# Nanobody design against a Pectobacteriaceae TetR family regulator

A helical phenylalanine with acidic neighbors marks this site on a TetR family transcriptional regulator from Pectobacteriaceae. The binder is a 116-residue nanobody (VHH). All structures and effects on binding here are computed, not measured.

Target: MEKGRIRQDNEAIILQAAEQVFARFGFKGATMALIAEAAGLPKANLHYYFGNKETLYHTVLDDILHDWLTPLDDLHPQADPKTAIERYVIHKISFSFEHPEASQLFANEILQGAPRVHARLQTELRQLVDEKSSVLEGWIAAGRIKPLDTRHFFFSVWSMTQTYADFSVQIAAVMGEEAGSAAAQQRATDHVLNCVFRICGLET

Starting nanobody: QVQLQESGGGLVQPGGSLRLSCAASGDISKYEEMGWYRQSPGKQRELVATINSKGTALHVYSVKGRFTISRENAKNAWYLQMNSLKPEDTGVYYCHAFRRFRGDSWGQGTQVTVSS

The predicted pose of the binder on its target:
Amino acid sequence: MEKGRIRQDNEAIILQAAEQVFARFGFKGATMALIAEAAGLPKANLHYYFGNKETLYHTVLDDILHDWLTPLDDLHPQADPKTAIERYVIHKISFSFEHPEASQLFANEILQGAPRVHARLQTELRQLVDEKSSVLEGWIAAGRIKPLDTRHFFFSVWSMTQTYADFSVQIAAVMGEEAGSAAAQQRATDHVLNCVFRICGLET
Amino acid sequence: QVQLQESGGGLVQPGGSLRLSCAASGDISKYEEMGWYRQSPGKQRELVATINSKGTALHVYSVKGRFTISRENAKNAWYLQMNSLKPEDTGVYYCHAFRRFRGDSWGQGTQVTVSS
Repeated sequence: MEKGRIRQDNEAIILQAAEQVFARFGFKGATMALIAEAAGLPKANLHYYFGNKETLYHTVLDDILHDWLTPLDDLHPQADPKTAIERYVIHKISFSFEHPEASQLFANEILQGAPRVHARLQTELRQLVDEKSSVLEGWIAAGRIKPLDTRHFFFSVWSMTQTYADFSVQIAAVMGEEAGSAAAQQRATDHVLNCVFRICGLET
Repeated sequence: QVQLQESGGGLVQPGGSLRLSCAASGDISKYEEMGWYRQSPGKQRELVATINSKGTALHVYSVKGRFTISRENAKNAWYLQMNSLKPEDTGVYYCHAFRRFRGDSWGQGTQVTVSS
């Protein structure tokens, strides 16, 4: 079972630098020169691998989406529902705590009407959600999880997990100085798993 | 890409214990997820346990309470403590690591055999 994308070293370095620069300066404020400086590579390398800023930005957003969705590869008809759901929730929470700026970058794009990723949402994301909703429907029919609205289930899981990145300032204001700690992550994980298992009629 | 090497497999009686170790050639603190998978004869490789960069562990239901994954960043290693072993735990165990922008790394596998 393979996870994630495999990239050449220069491509990976450029994408990591681009994500940081886009998160800090936005699409409009980022430049190929700033990204090249952050990557420690000549600007010509950026143009060779990605062409222009818009293509690089699309690739960064595509990588974030891919990283969010990869654990769903293990969500298939023969999988144990509790294990598959637990893995997905833990992955989503971990991403929010480890890479909050990546999540926020994607969320900002969505809130502006997704001008640069809308097509990916309507095609690749929709197709994946349709496929995984069918797996959940099979589990429901077999009595392995409780009846539920399978597409709204995914919206609920995304909301419950991504809030820890996208609204981290609000959470920190309520929870105080420990909000980003490993202990806070564990409490968030335990809470969200409890909620999601109850939605599915699984033991907590 | 990091190189991974498993150790600690072997033959054990039902009810016994083994501790698997995965040694990485580089710094594991940058990896999002480390884990253990197993492959029984004639079956596909399946997840056994994972642990993320913050120490949050997941164990598949069939091993929960019997197996414990742990990590030791200072030694660039993670472990699978396997207790109360059953014949159905028999298989080749692979360690796995995932890092954003670099992808997956796999070990070569270590045999675990549980039989009388």

Numbering is sequential along each chain and follows no antibody scheme. Mutations are in the nanobody, and each design is compared with the parent, the best design so far.

## 1. L58R/R102K

Binder Leu58 (CDR2) rests against target Ile90, and binder Arg102 (CDR3) against target Ala12. The double mutant ranks far worse. It has no reliable pose, so its contacts are unknown. A charged arginine may suit the greasy Ile90 surface poorly.

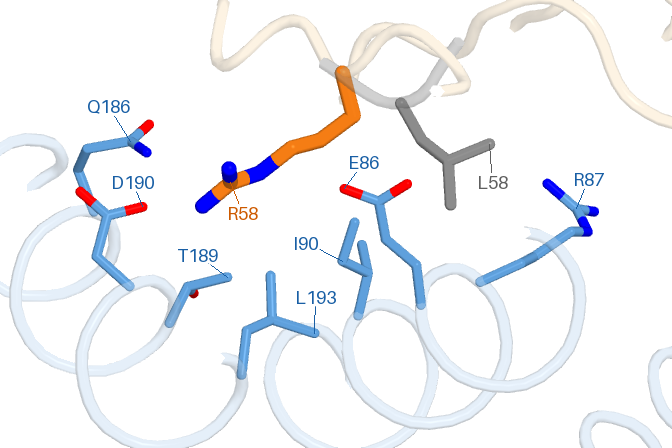
L58R near target Arg87, Ile90 and Thr189, with the old side chain gray, the new one orange and target residues blue. Here and below, any dashes link polar atoms that lie close in one sampled model; the text counts only contacts that most of the models share.

## 2. S53F/R102V

Binder Ser53 (CDR2) hydrogen-bonds to target Glu98, while binder Arg102 lies on target Ala12. The calculation strongly disfavors the pair and cannot place the nanobody with confidence. Each mutation makes a polar position hydrophobic, and either could be responsible.

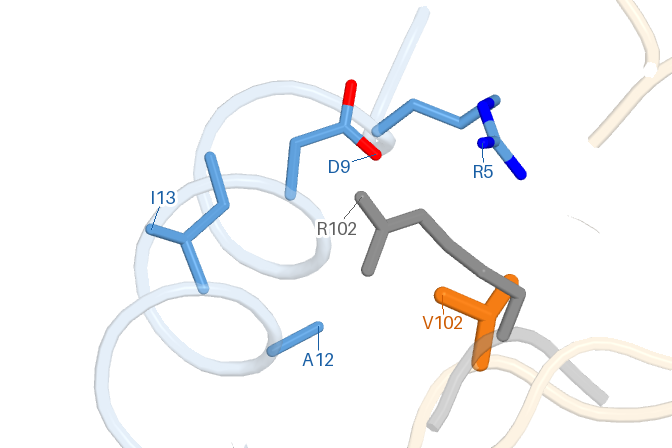
R102V with target Arg5, Asp9, Ala12 and Ile13.

## 3. T50V/G103R

Binder Thr50 (CDR2) grazes target Arg87, and binder Gly103 (CDR3) forms a main-chain hydrogen bond with target Arg5. The ranking hardly moves, so the parent stays. Val50 remains marginal, Arg103 trades the hydrogen bond for contact with target Ile6, and binder Trp106 leaves target Met1. These changes may roughly cancel.

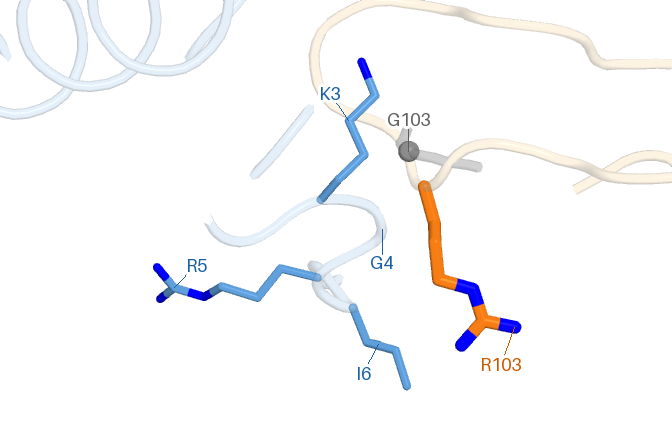
G103R beside target Lys3, Gly4, Arg5 and Ile6.

## 4. L58I/R102K

Binder Leu58 contacts target Ile90, and binder Arg102 contacts target Ala12. These mutations are expected to help greatly, and the design becomes the parent.

Ile58 keeps target Ile90 and adds Gln186 and Thr189, while Lys102 forms a salt bridge with target Asp9. Design 1 also has Lys102, so the gulf between the two comes from position 58, where a hydrophobic side chain seems to fit much better than arginine. How the mutations share the gain over the start is unresolved.

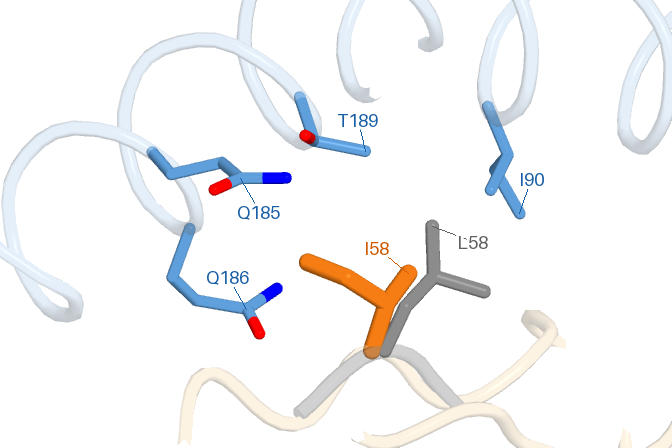
L58I with target Ile90, Gln186 and Thr189, the old binder overlaid on the new pose.

## 5. E32S/E33V

In CDR1, binder Glu32 hydrogen-bonds to target His99, and Glu33 pairs with target Lys3. The result ranks better and takes over as parent.

Ser32 keeps the bond to His99 and also touches target Glu98, whereas Val33 has no lasting partner. Elsewhere, the backbone of binder Ala57 gains a hydrogen bond to target Gln186. Removing negative charge near Glu98 plausibly outweighs the lost salt bridge, though neither mutation is tested alone.

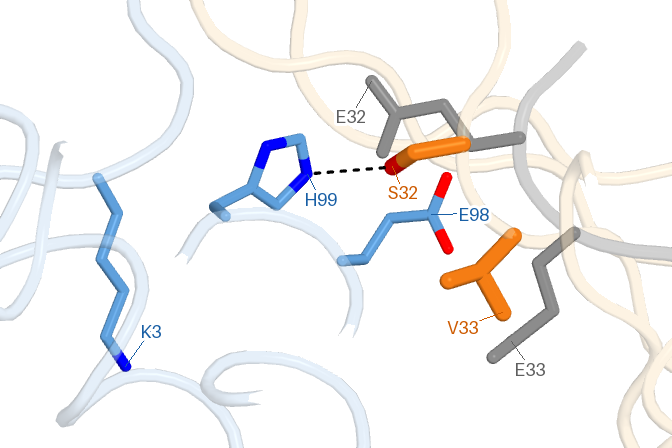
E32S/E33V with target Lys3, Glu98 and His99.

## 6. T56A/K102R

Binder Thr56 (CDR2) sits against target Ala182 and Gln185. Binder Lys102 pairs with target Asp9, touches Ala12 and hydrogen-bonds to the Arg7 backbone. The calculation is indifferent to this pair, and the parent is kept. Ala56 retains the threonine's partners, and Arg102 holds Asp9 and Ala12 without the backbone bond. Either basic residue appears to serve here.

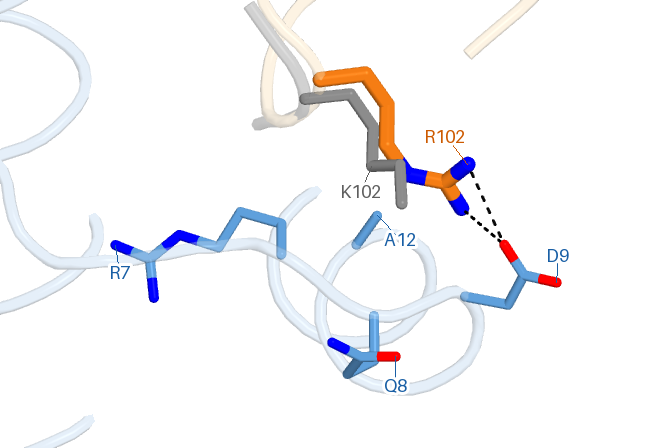
K102R near target Arg7, Gln8, Asp9 and Ala12.

## 7. T56A/G103P

Binder Thr56 touches target Ala182 and Gln185, and binder Gly103 has no stable contact in this parent. The combination is favored by the calculation and is carried forward as the parent.

Ala56 keeps the same neighbors, while Pro103 lies along target Gly4, Arg5 and Ile6. Binder Ser53 adds a backbone hydrogen bond to target Glu98. T56A brings no net gain in design 6, which points tentatively to proline, perhaps because it stiffens CDR3.

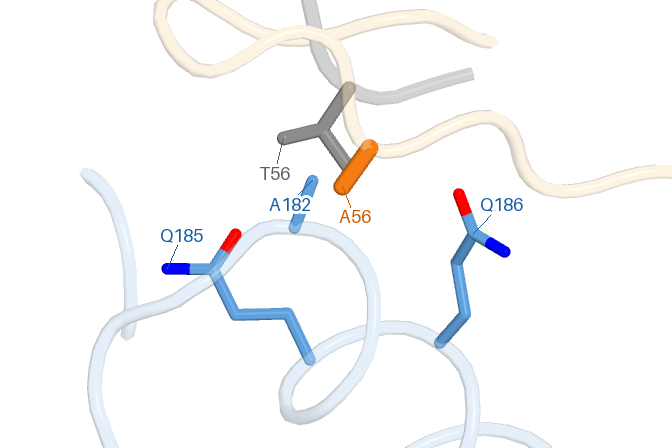
T56A beside target Ala182, Gln185 and Gln186.

## 8. S53A/R100K

Binder Ser53 hydrogen-bonds to target Glu98 through side chain and backbone. Binder Arg100 (CDR3) forms salt bridges with target Glu19 and Asp67, bonds to the Asp63 backbone, and lies against Ile64, Phe95 and His99. Changing both is expected to hurt badly.

Ala53 loses Glu98. Lys100 still pairs with the acids but gives up Ile64 and Phe95, and binder Phe98 also leaves Phe95. Arginine's flat guanidinium group may supply packing that lysine cannot, although S53A could share the blame.

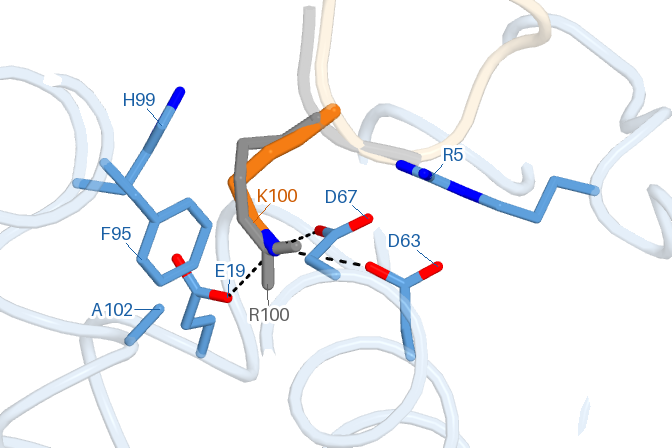
R100K among target Glu19, Asp63, Asp67, Phe95 and His99.

## 9. F101L/K102Q

Binder Phe101 (CDR3) covers target Ala12, Leu15, Gln16, Glu19 and Asp63, and binder Lys102 pairs with target Asp9. This design ranks worse. Leu101 no longer reaches Gln16 or Glu19, and neutral Gln102 bonds to the target Arg7 backbone in place of the salt bridge. Reduced coverage and lost charge are both plausible causes.

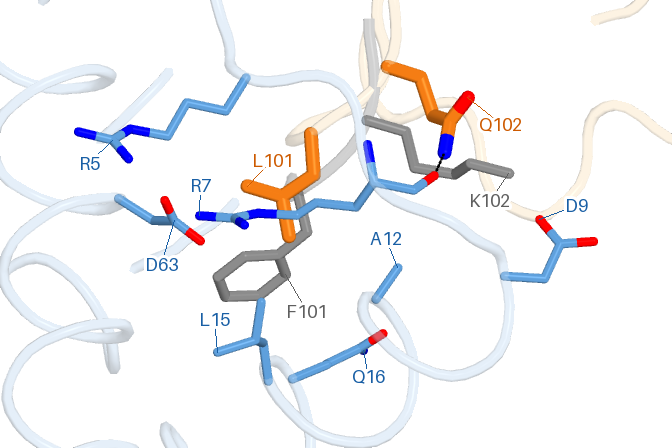
F101L/K102Q with target Arg7, Asp9, Ala12, Leu15, Gln16 and Asp63.

## 10. S53N/A57E

Binder Ser53 bonds to target Glu98, and binder Ala57 (CDR2) bonds through its backbone to target Gln186. The design ranks level with the parent, which stays. Glu57 preserves the backbone bond, which needs no particular side chain. Asn53 makes no steady contact, so the bonds to Glu98 look dispensable unless Glu57 somehow compensates.

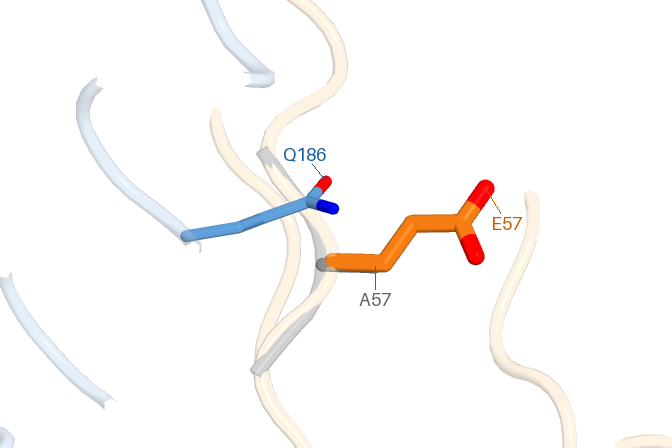
A57E next to target Gln186.

## 11. F98Y/F101K

Binder Phe98 (CDR3) nestles against target Asp67, His91 and Phe95, while binder Phe101 spans the patch around target Ala12 and Leu15. The mutant is heavily disfavored. Tyr98 merely brushes target His99, and Lys101 abandons the hydrophobic patch for a salt bridge with target Asp63. The new ion pair apparently cannot replace the lost aromatic packing.

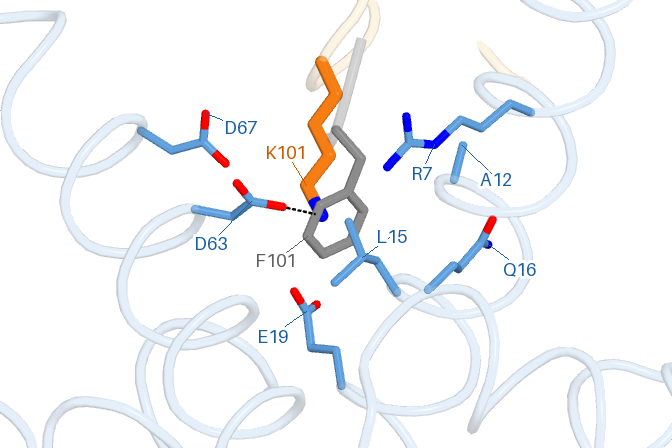
F101K with target Ala12, Leu15, Gln16, Glu19 and Asp63.

## 12. G55M/P103S

Binder Gly55 (CDR2) skims target Ala182 and Gln186, and binder Pro103 lies along target Gly4 to Ile6. No real change in binding is predicted, and the parent is retained. Met55 and Ser103 each make only glancing contact. Proline's packing therefore seems inessential, and the contacts leave the gain in design 7 partly unexplained.

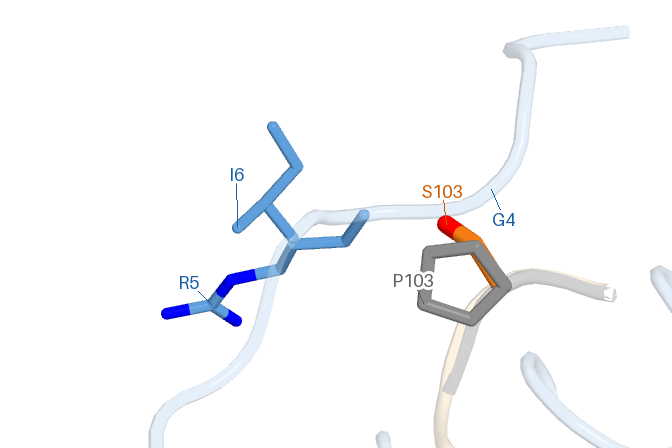
P103S beside target Gly4, Arg5 and Ile6.

## 13. S53G/R99L

Binder Ser53 bonds to target Glu98, and binder Arg99 (CDR3) only grazes target Arg5 and Ala12. The mutations are expected to hurt. Neither new residue holds a contact, binder Tyr37 leaves target Arg87, and binder Phe98 leaves target Phe95. Since design 10 tolerates losing the Glu98 bonds, altered loop shape may be the better explanation.

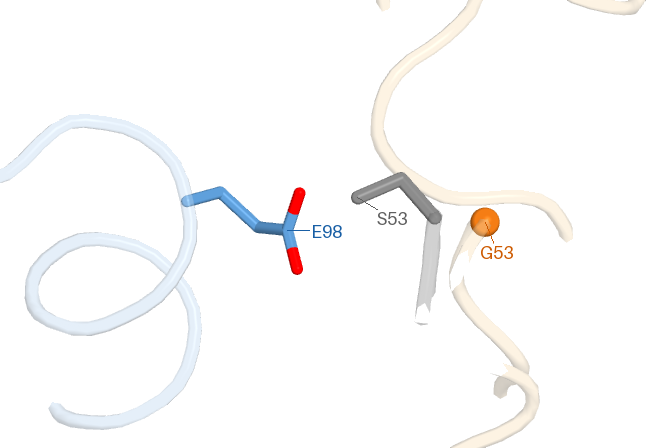
S53G near target Glu98.

## 14. S53H/R99D

The starting points are again binder Ser53, bonded to target Glu98, and binder Arg99, at the edge of the interface. The variant ranks much worse, and no dependable pose emerges. Histidine may crowd CDR2, or aspartate may disturb a CDR3 that faces several target acids.

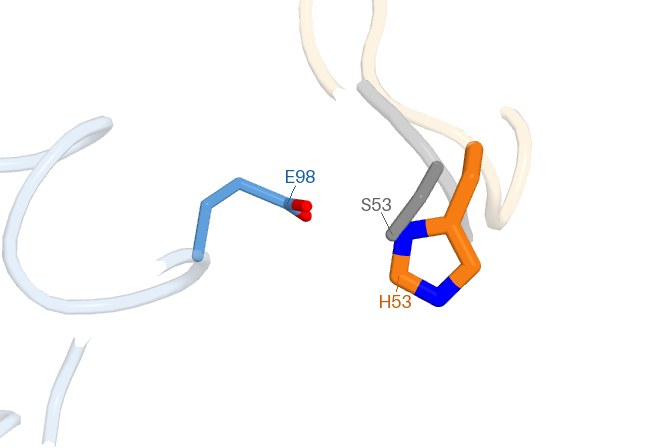
S53H near target Glu98, overlaid on the parent's pose.

## 15. T50F/K102Y

Binder Thr50 lightly touches target Ile90, and binder Lys102 pairs with target Asp9 beside Ala12. The calculation disfavors this design by a wide margin.

Phe50 reaches target Ile90 and Ser94, but binder Leu47 loses Ile90 and binder Tyr37 loses target Arg87, suggesting that the ring displaces its neighbors. Tyr102 keeps Ala12 but offers Asp9 only an uncharged hydrogen bond, which may add to the cost.

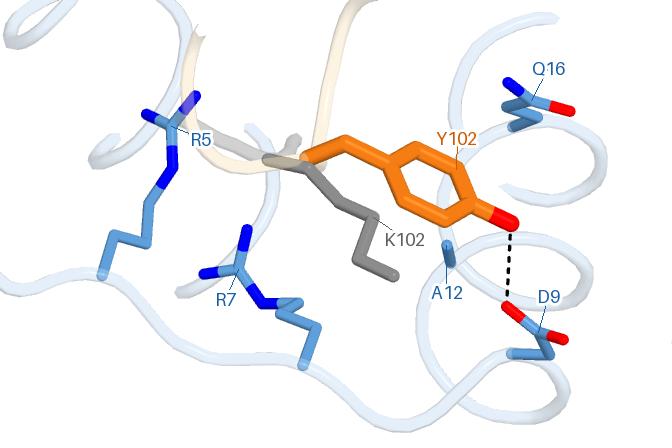
K102Y with target Arg7, Asp9, Ala12 and Gln16.

## 16. S53F/G55I

Binder Ser53 bonds to target Glu98, and binder Gly55 sits loosely by target Ala182 and Gln186. The pair is expected to hurt substantially. Neither new side chain finds a steady partner, and the Tyr37 and Phe98 contacts lost in design 13 disappear here too. Added bulk may distort the CDR2 turn, although methionine is tolerated at 55 in design 12.

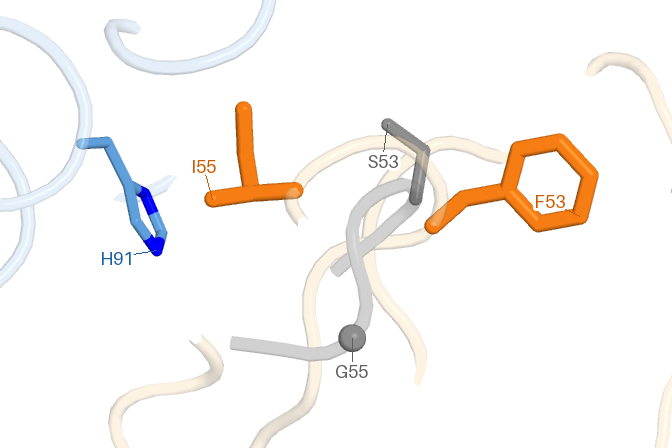
S53F/G55I with target His91, the old binder overlaid on the new pose.

## The best design

Design 7 is the best overall. It carries E32S/E33V/T56A/L58I/R102K/G103P, ranks far better than the start, and has a confidently predicted interface.

Final nanobody: QVQLQESGGGLVQPGGSLRLSCAASGDISKYSVMGWYRQSPGKQRELVATINSKGAAIHVYSVKGRFTISRENAKNAWYLQMNSLKPEDTGVYYCHAFRRFKPDSWGQGTQVTVSS

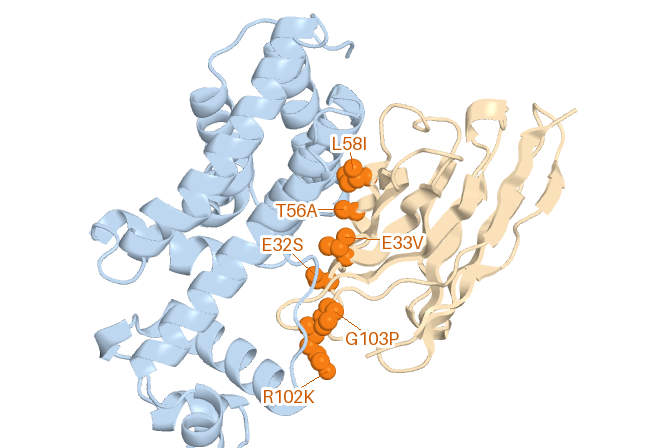
The whole final complex, with the target pale blue, the binder pale orange and side chains that differ from the start as orange spheres.

## What this target wants

The predictions favor a CDR3 that combines aromatic packing with positive charge. Binder Phe98 meets target His91 and Phe95, Arg100 pairs with target Glu19 and Asp67, and Phe101 covers target Ala12 and Leu15. Lysine or arginine at binder 102 suits target Asp9.

Outside CDR3, they favor isoleucine at binder 58 against target Ile90, uncharged residues at 32 and 33, and serine or asparagine at 53. Framework residues Tyr37, Leu47 and Tyr61 extend the interface over target Arg87, Ile90 and Phe197. Binder positions 55, 56, 57 and 103 appear more forgiving.

The calculations argue against arginine at binder 58, rings at 50 or 53, an uncharged residue at 102, and replacing any of residues 98 to 101. Because every design changes two positions, most of these preferences remain inferences.